The target was the molybdopterin synthase sulfur carrier subunit from Candidatus Lokiarchaeota.

Target sequence: MLKDFNVINIKTSFLSLLADIVGKEEISLSFDSPLTIREILVLLSSMIGRNFEENIFSSMGTLNKYIILGINGKDIRRFDGLDSIIKDGDEISFLPAIAGG

Starting minibinder sequence: SEAVREVQRQYAMFKSLVRVLKRAGKGKTPAGKEAKKAVKEFEKALDEMKKMSPKEQKKMAKKMNKKAQKTIEKIAQ

Computed backbone of the complex, before any changes:
């Protein structure tokens, strides 16, 4: 029954300093319907707290330019950015961009 | 004041969280059922906050924030 519905299971992974802020290298999430990256960030911010939020978002509420978000190893800019829809089995990666590059 | 501004920010954040939980929790998985239960609790709390003084709103927002963290932790694995 549960497997016959649009159950979405995803993994979020955090690299470098972001893993320290989150306290884990990975968090798995389950949903009953597809969510956008933006919606997943709301969930993570509520769970982890203000320190995560301040590192992910600029003061203007846009994605911090020093953060790269990937879906299955590809930058979200190759898709629909924060409006990209996440599907069952996707892995979302959070990593700091390389300064100076 | 800054205290009022912070309560307003937290209120808006909780409204956003409720909208996301409604999409996440259609009630078919244990995680979805937990999200659906939390939505009912948060909607009731948000309605009650409309009738509260700023001091009461600050106290309620702290309780809701802690509850939100625990709710999402139950949904996360």
């Amino acid at each position: 029954m549960l497997k016959d519905f649009n159950v979405i299971n995803i993994k979020t992974s955090f690299l470098s300093l972001l893993a320290d802020i989150v306290g884990k290298e990975e968090i798995s999430l389950s949903f009953d319907s597809p969510l956008t990256i933006r919606e997943i960030l709301v969930l993570l911010s509520s769970m982890i707290g203000r320190n995560f939020e301040e590192n992910i978002f600029s003061s203007m509420g846009t994605l911090n330019k020093y953060i790269i978000l990937g879906i299955n190893g590809k930058d979200i800019r190759r898709f629909d950015g924060l409006d990209s829809i996440i599907k069952d089995g996707d892995e979302i990666s959070f990593l700091p961009a390389i300064a100076g590059g | 004041s800054e205290a009022v501004r912070e309560v307003q920010r937290q209120y808006a954040m909780f409204k956003s969280l409720v909208r996301v939980l409604k999409r996440a929790g259609k009630g078919k998985t244990p995680a979805g059922k937990e999200a659906k239960k939390a939505v009912k609790e948060f909607e009731k709390a948000l309605d009650e906050m409309k009738k509260m003084s700023p001091k009461e709103q600050k106290k309620m927002a702290k309780k809701m924030n802690k509850k939100a963290q625990k709710t999402i932790e139950k949904i996360a694995q």

All structures and changes in binding described here were predicted computationally, and none was measured.

The first trial combined L17E, in helix 1 of the binder, with A76I, in its C-terminal loop. The starting design had no reliable placement on the target, so neither original residue had assignable contacts. The variant was predicted to bind less tightly than the starting design, which remained the parent sequence, the best design so far. The variant's placement was also uncertain. Replacing leucine with a charged residue may have disrupted a nonpolar surface, but this effect could not be separated from that of A76I.

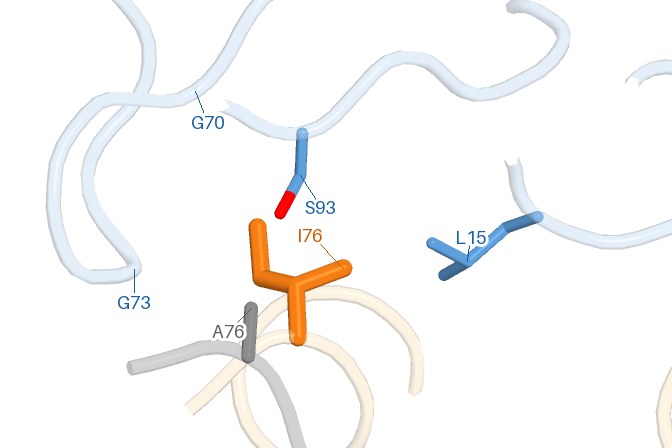
A76I in the superimposed binders, with the old side chain in gray, the new one in orange, and target Leu15, Gly70, Gly73 and Ser93 in blue. Each close-up shows one of several predicted models, with close polar atoms joined by dashes; the text goes by what most predictions agree on, which may be fewer bonds.

The second trial placed V20E and L21E side by side in helix 1, replacing aliphatic residues whose target partners were undefined. Following these mutations, the complex showed impaired predicted binding, and the pair was dropped. No dependable binding mode emerged. Adjacent carboxylates are costly to remove from water, which would plausibly hinder this stretch of helix from lying against a nonpolar surface.

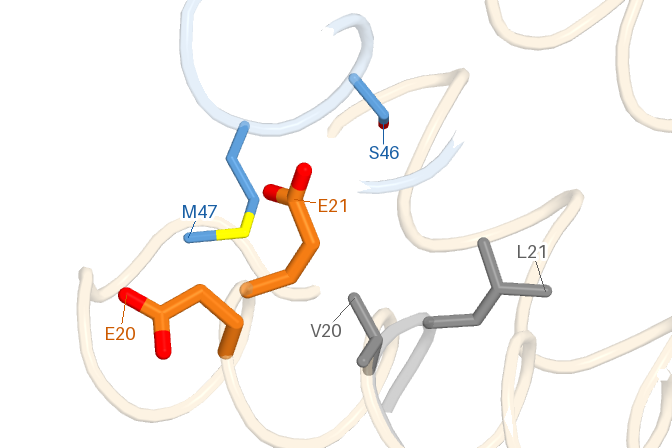
V20E and L21E in the superimposed binders, with target Ser46 and Met47.

In the third trial, L17W replaced binder Leu17, which had no established contacts, with a large aromatic residue. Introducing it decreased the computed affinity, so leucine was retained. The complex remained too uncertain for contacts to explain the loss. Since tryptophan is also hydrophobic, size or shape probably mattered at this position.

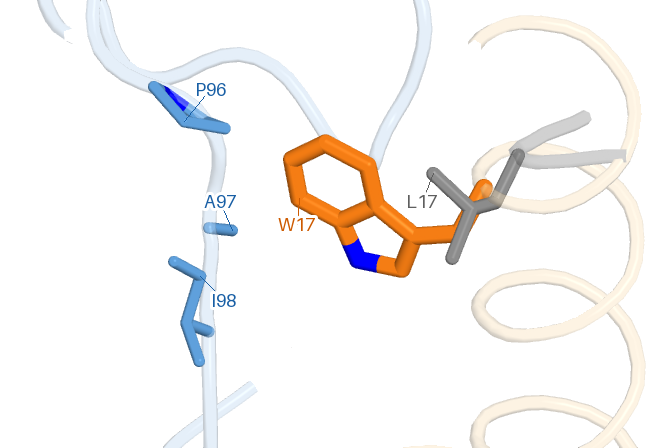
L17W in the superimposed binders, with target Pro96, Ala97 and Ile98.

The fourth trial, Q69G, removed a helix 3 side chain with no known partner on the target. Taken alone, this variant was expected to bind about as tightly as the parent sequence, which was kept. Its position on the target was unresolved. Although glycine generally destabilizes helices, neither this cost nor the missing amide appeared to matter in this background.

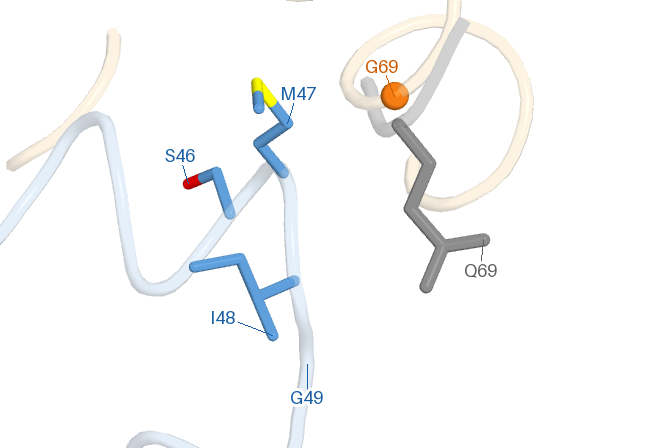
Q69G, with target Ser46, Met47, Ile48 and Gly49.

The fifth trial paired R9Y in helix 1 with T29S in the following loop, both at sites without defined contacts. After these mutations, modelled binding was weaker, and neither was kept. One exchanged a positive charge for an aromatic ring and the other removed a methyl group, but without a credible complex the cause remained open.

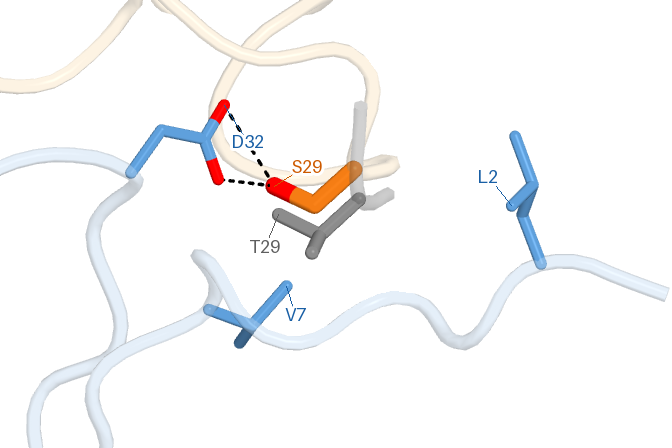
T29S, with target Leu2, Val7 and Asp32.

The sixth trial made V20I in helix 1 and K26L in the adjoining loop, where the partners of the original residues were likewise unknown. Introducing the pair lowered the predicted affinity, and the parent sequence stood. No trustworthy contacts appeared. Added hydrophobicity at these sites was apparently not enough to establish an interface.

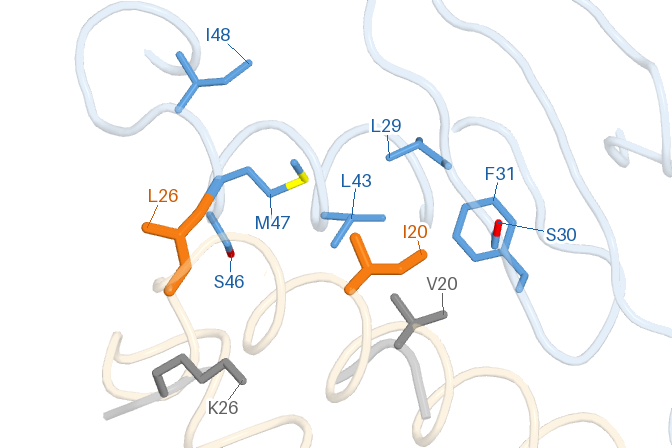
V20I and K26L in the superimposed binders, with target residues including Phe31, Leu43 and Met47.

In the seventh trial, E6D shortened an acidic side chain and V20Y installed a phenolic ring, both at helix 1 positions with undetermined contacts. The variant was expected to bind less tightly than the parent sequence and was set aside. It had no settled orientation on the target. Either the low helix propensity of aspartate or the bulk of tyrosine could have contributed.

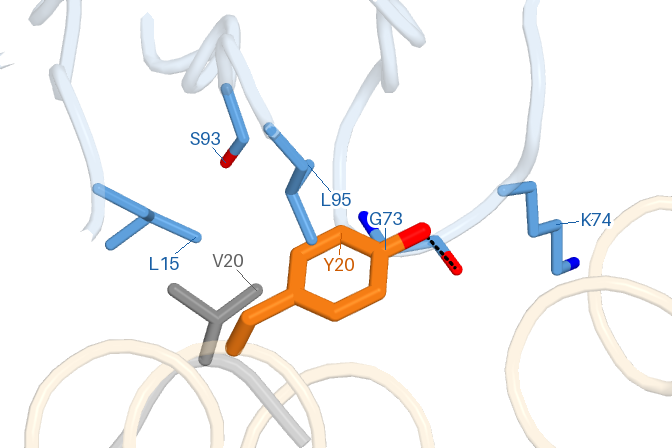
V20Y in the superimposed binders, with target Leu15, Gly73, Lys74, Ser93 and Leu95.

The eighth trial altered helix 1 with S16G and R23Y, replacing polar residues that could not be located relative to the target. Following these mutations, the complex showed poorer computed binding, and both were discarded. The structure offered no firm explanation, although glycine may have loosened the helix and tyrosine may have displaced a useful charge.

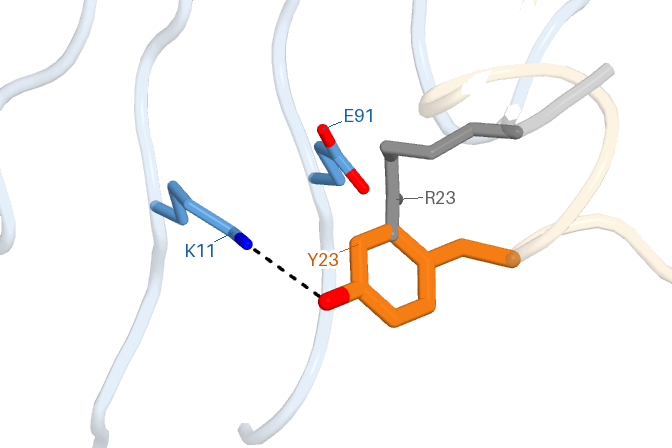
R23Y in the superimposed binders, with target Lys11 and Glu91.

The ninth trial combined V20L in helix 1 with A76R near the C terminus, neither site having identifiable contacts. Introducing them reduced the expected affinity, leaving the parent sequence in place, and the binding mode stayed ambiguous. Glutamate, isoleucine, tyrosine and leucine had now each replaced binder Val20 in a less favorable variant. This suggested a preference for valine, although a second mutation was present every time.

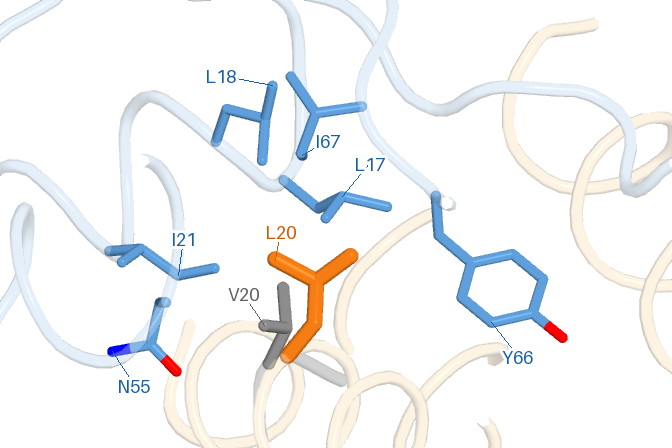
V20L in the superimposed binders, with target residues including Leu17, Leu18, Ile21 and Tyr66.

The tenth trial made R23D near the end of helix 1 and K26N in the loop beyond it, replacing basic residues with no assigned partners. The variant was predicted to bind more weakly than the parent sequence and was not pursued. No reliable contacts were available to account for this, but the shift toward negative charge may have been unfavorable near acidic parts of the target.

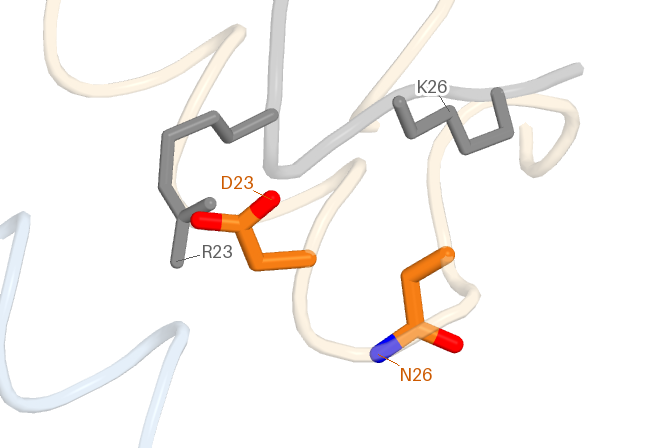
R23D and K26N in the superimposed binders, with no target residue near enough to be drawn.

The eleventh trial paired G25Q, in the loop after helix 1, with I75M in helix 3, again at sites without defined contacts. Following these mutations, the complex showed greatly improved predicted binding, and the variant became the parent sequence. The binder now had a well-defined position. Its Met75 formed a main-chain hydrogen bond with the backbone of target Ser30 and rested against target Phe31, while its Gln25 only grazed target Ser30, Phe31 and Asp32. Flexible, unbranched methionine may have fitted beside the aromatic ring more easily than β-branched isoleucine, letting the backbone approach the target strand. The contacts pointed toward Met75, but neither mutation was tested alone.

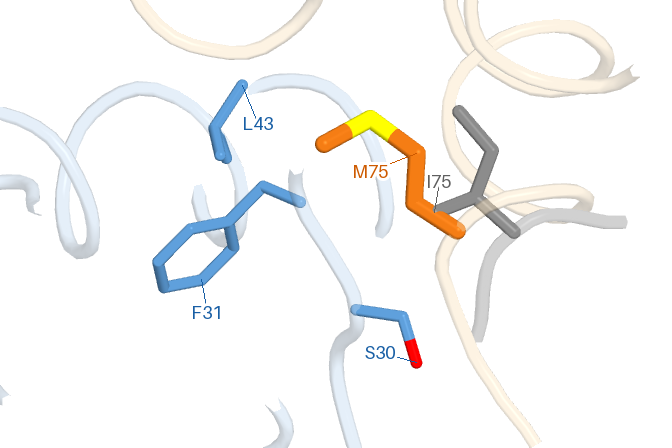
I75M, with target Ser30, Phe31 and Leu43.

The twelfth trial combined T29S with M75I. Binder Thr29 had lightly touched target Val7 and Asp32, and binder Met75 had engaged the target's Ser30 backbone and Phe31. Introducing the pair sharply decreased the computed affinity, so the parent sequence was retained. The binder lost its defined position even though Gln25 was still present. This agreed with an anchoring role for Met75, although T29S had also appeared in the unfavorable fifth trial and could have shared responsibility.

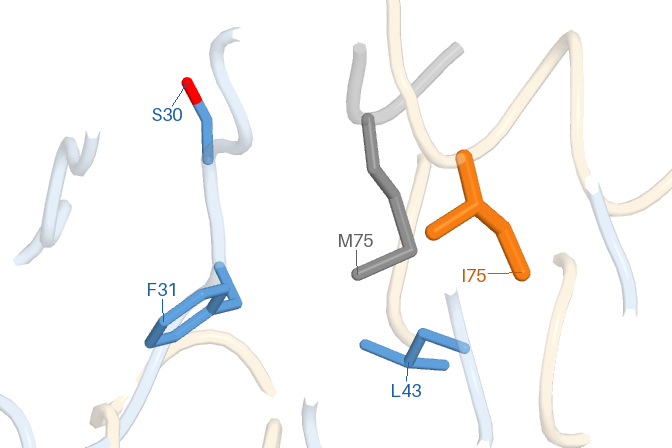
M75I in the superimposed binders, with target Ser30, Phe31 and Leu43.

The thirteenth trial made S16F and L21I in helix 1. Binder Ser16 had been in marginal contact with target Val42, and binder Leu21 had lain against target Leu43. The variant was expected to bind far less tightly than the parent sequence and was rejected. It could no longer be placed with confidence. Phenylalanine may have crowded the target helix, or the branching of isoleucine may have spoiled the fit against Leu43. Crowding would not explain the earlier variant containing S16G, so size alone was an incomplete account of position 16.

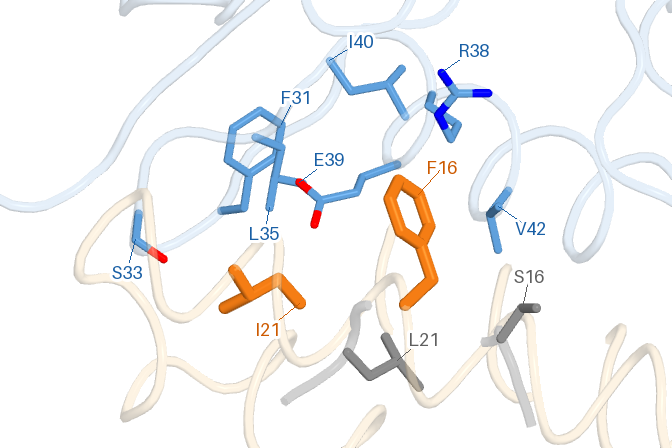
S16F and L21I in the superimposed binders, with target residues including Phe31, Leu35, Glu39 and Val42.

The fourteenth trial, M13S, shortened a helix 1 residue that had only brushed target Ser59. Following this mutation, the complex showed improved modelled binding, and Ser13 was carried forward. The serine made no persistent target contact, but the interface shifted elsewhere. Binder Ala24 gained a hydrogen bond between its backbone and that of target Ser33, binder Lys26 settled against the same serine, and the backbone of binder Gly27 bonded to target Asp32. Meanwhile, binder Gln69 and Ile72 lost their packing against target Met47 and Ser46, respectively. Removing a long peripheral side chain may have let the binder lean toward the target loop.

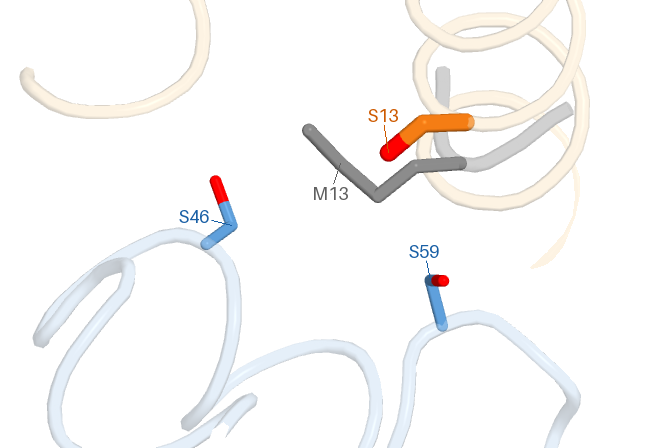
M13S, with target Ser46 and Ser59.

The fifteenth trial introduced A24H at the end of helix 1 and K26T in the following loop. Binder Ala24 had formed main-chain hydrogen bonds with target Asp32 and Ser33 and nestled against Leu35. Binder Lys26 had bonded through its backbone to target Asp32 and lain along Ser33. The mutations greatly decreased the predicted affinity and were not adopted.

Binder His24 kept the Asp32 bond and the Leu35 contact but lost the backbone pairing with Ser33. It instead formed other hydrogen bonds to target Ser33, Glu39 and the Pro34 backbone, and pressed against Glu39. Binder Thr26 added a bond to target Asp32 but gave up the packing on Ser33. Elsewhere, binder Gln25 bonded to the target's Ser30 backbone and binder Gln69 regained target Met47. However, binder Arg23 lost its backbone bond to target Ser33 and its packing against Glu39, and binder Lys28 parted from target Asn6. The new polar contacts seemingly failed to compensate for a disturbed fit along the target loop, perhaps because histidine needed more room than alanine, though the two mutations were not separated.

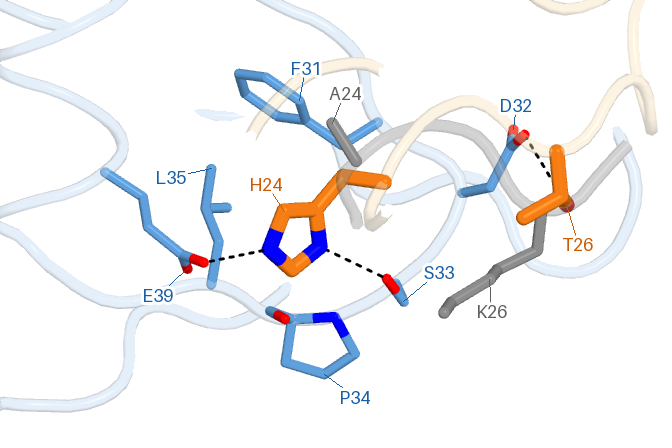
A24H and K26T, with target Phe31, Asp32, Ser33, Pro34, Leu35 and Glu39.

The sixteenth trial combined L17V in helix 1 with Q77N at the C terminus. Binder Leu17 had packed against target Val42 and Ser46, and binder Gln77 had paired its backbone with that of target Ser28. The variant was predicted to bind more tightly than the parent sequence and replaced it. Val17 only skimmed the same target residues, Asn77 preserved the backbone bond, and binder Gln25 now packed against target Phe31. A smaller nonpolar residue at position 17 may have eased the seating of the nearby loop. That reading fitted the poorer predictions with tryptophan and glutamate there, but a contribution from Q77N could not be excluded.

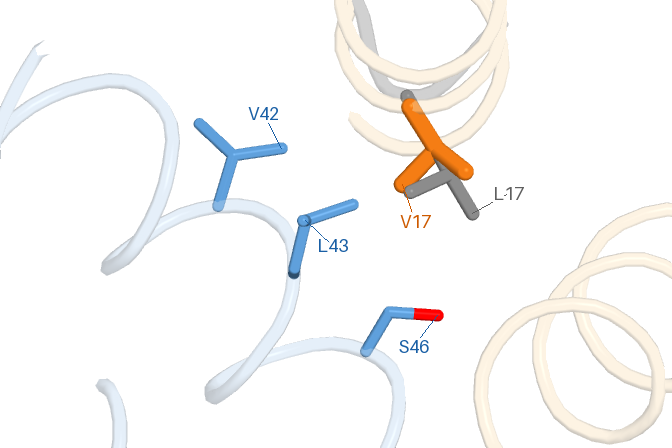
L17V, with target Val42, Leu43 and Ser46.

This variant was the best of the series. It carried M13S, L17V, G25Q, I75M and Q77N, had a confidently modelled interface, and was predicted to bind far better than the starting design.

Final sequence: SEAVREVQRQYASFKSVVRVLKRAQKGKTPAGKEAKKAVKEFEKALDEMKKMSPKEQKKMAKKMNKKAQKTIEKMAN

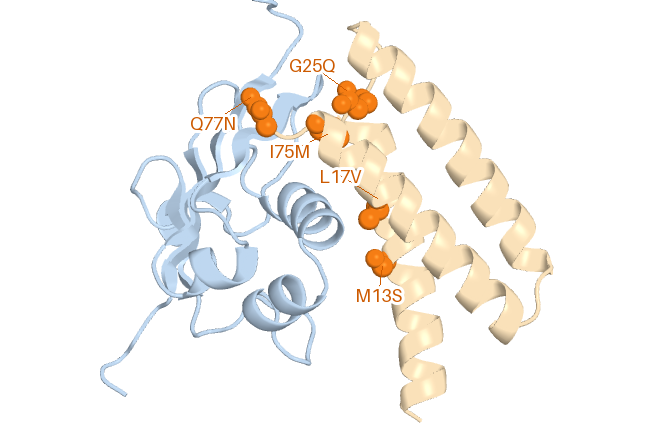
The whole final complex, with the target in pale blue, the binder in pale orange, and side chains that differ from the starting design as orange spheres.

Overall, the predictions favored a binder that covered the target's nonpolar helix face while hydrogen bonding to the neighboring strand and loop. Aliphatic side chains suited the helix, with binder Val20 against target Glu39, Val42 and Leu43, binder Leu21 against Leu43, and binder Ile72 against Leu43 and Met47. Binder Gln69, Glu73 and Ala76 also surrounded target Met47. Along the strand, the backbones of binder Met75 and Asn77 paired with target Ser30 and Ser28, and the flexible binder residues Met75 and Gln25 met target Phe31.

At the target's Asp32 and Ser33, the favored arrangement relied largely on backbone hydrogen bonds from binder residues 23, 24 and 26 to 28, with a small alanine at position 24 beside target Leu35. Binder Lys28 and Thr29 rested on target Asn6, and complementary charges linked binder Glu6 to target Arg50 and binder Arg23 to target Glu39. The predictions also favored small side chains at binder positions 13 and 17. They disfavored tryptophan at position 17 and, on the less certain evidence of paired mutations, acidic residues at 17, 20, 21 or 23, added bulk at 16, 20 or 24, replacement of Lys26 or Thr29, and isoleucine at 21 or 75.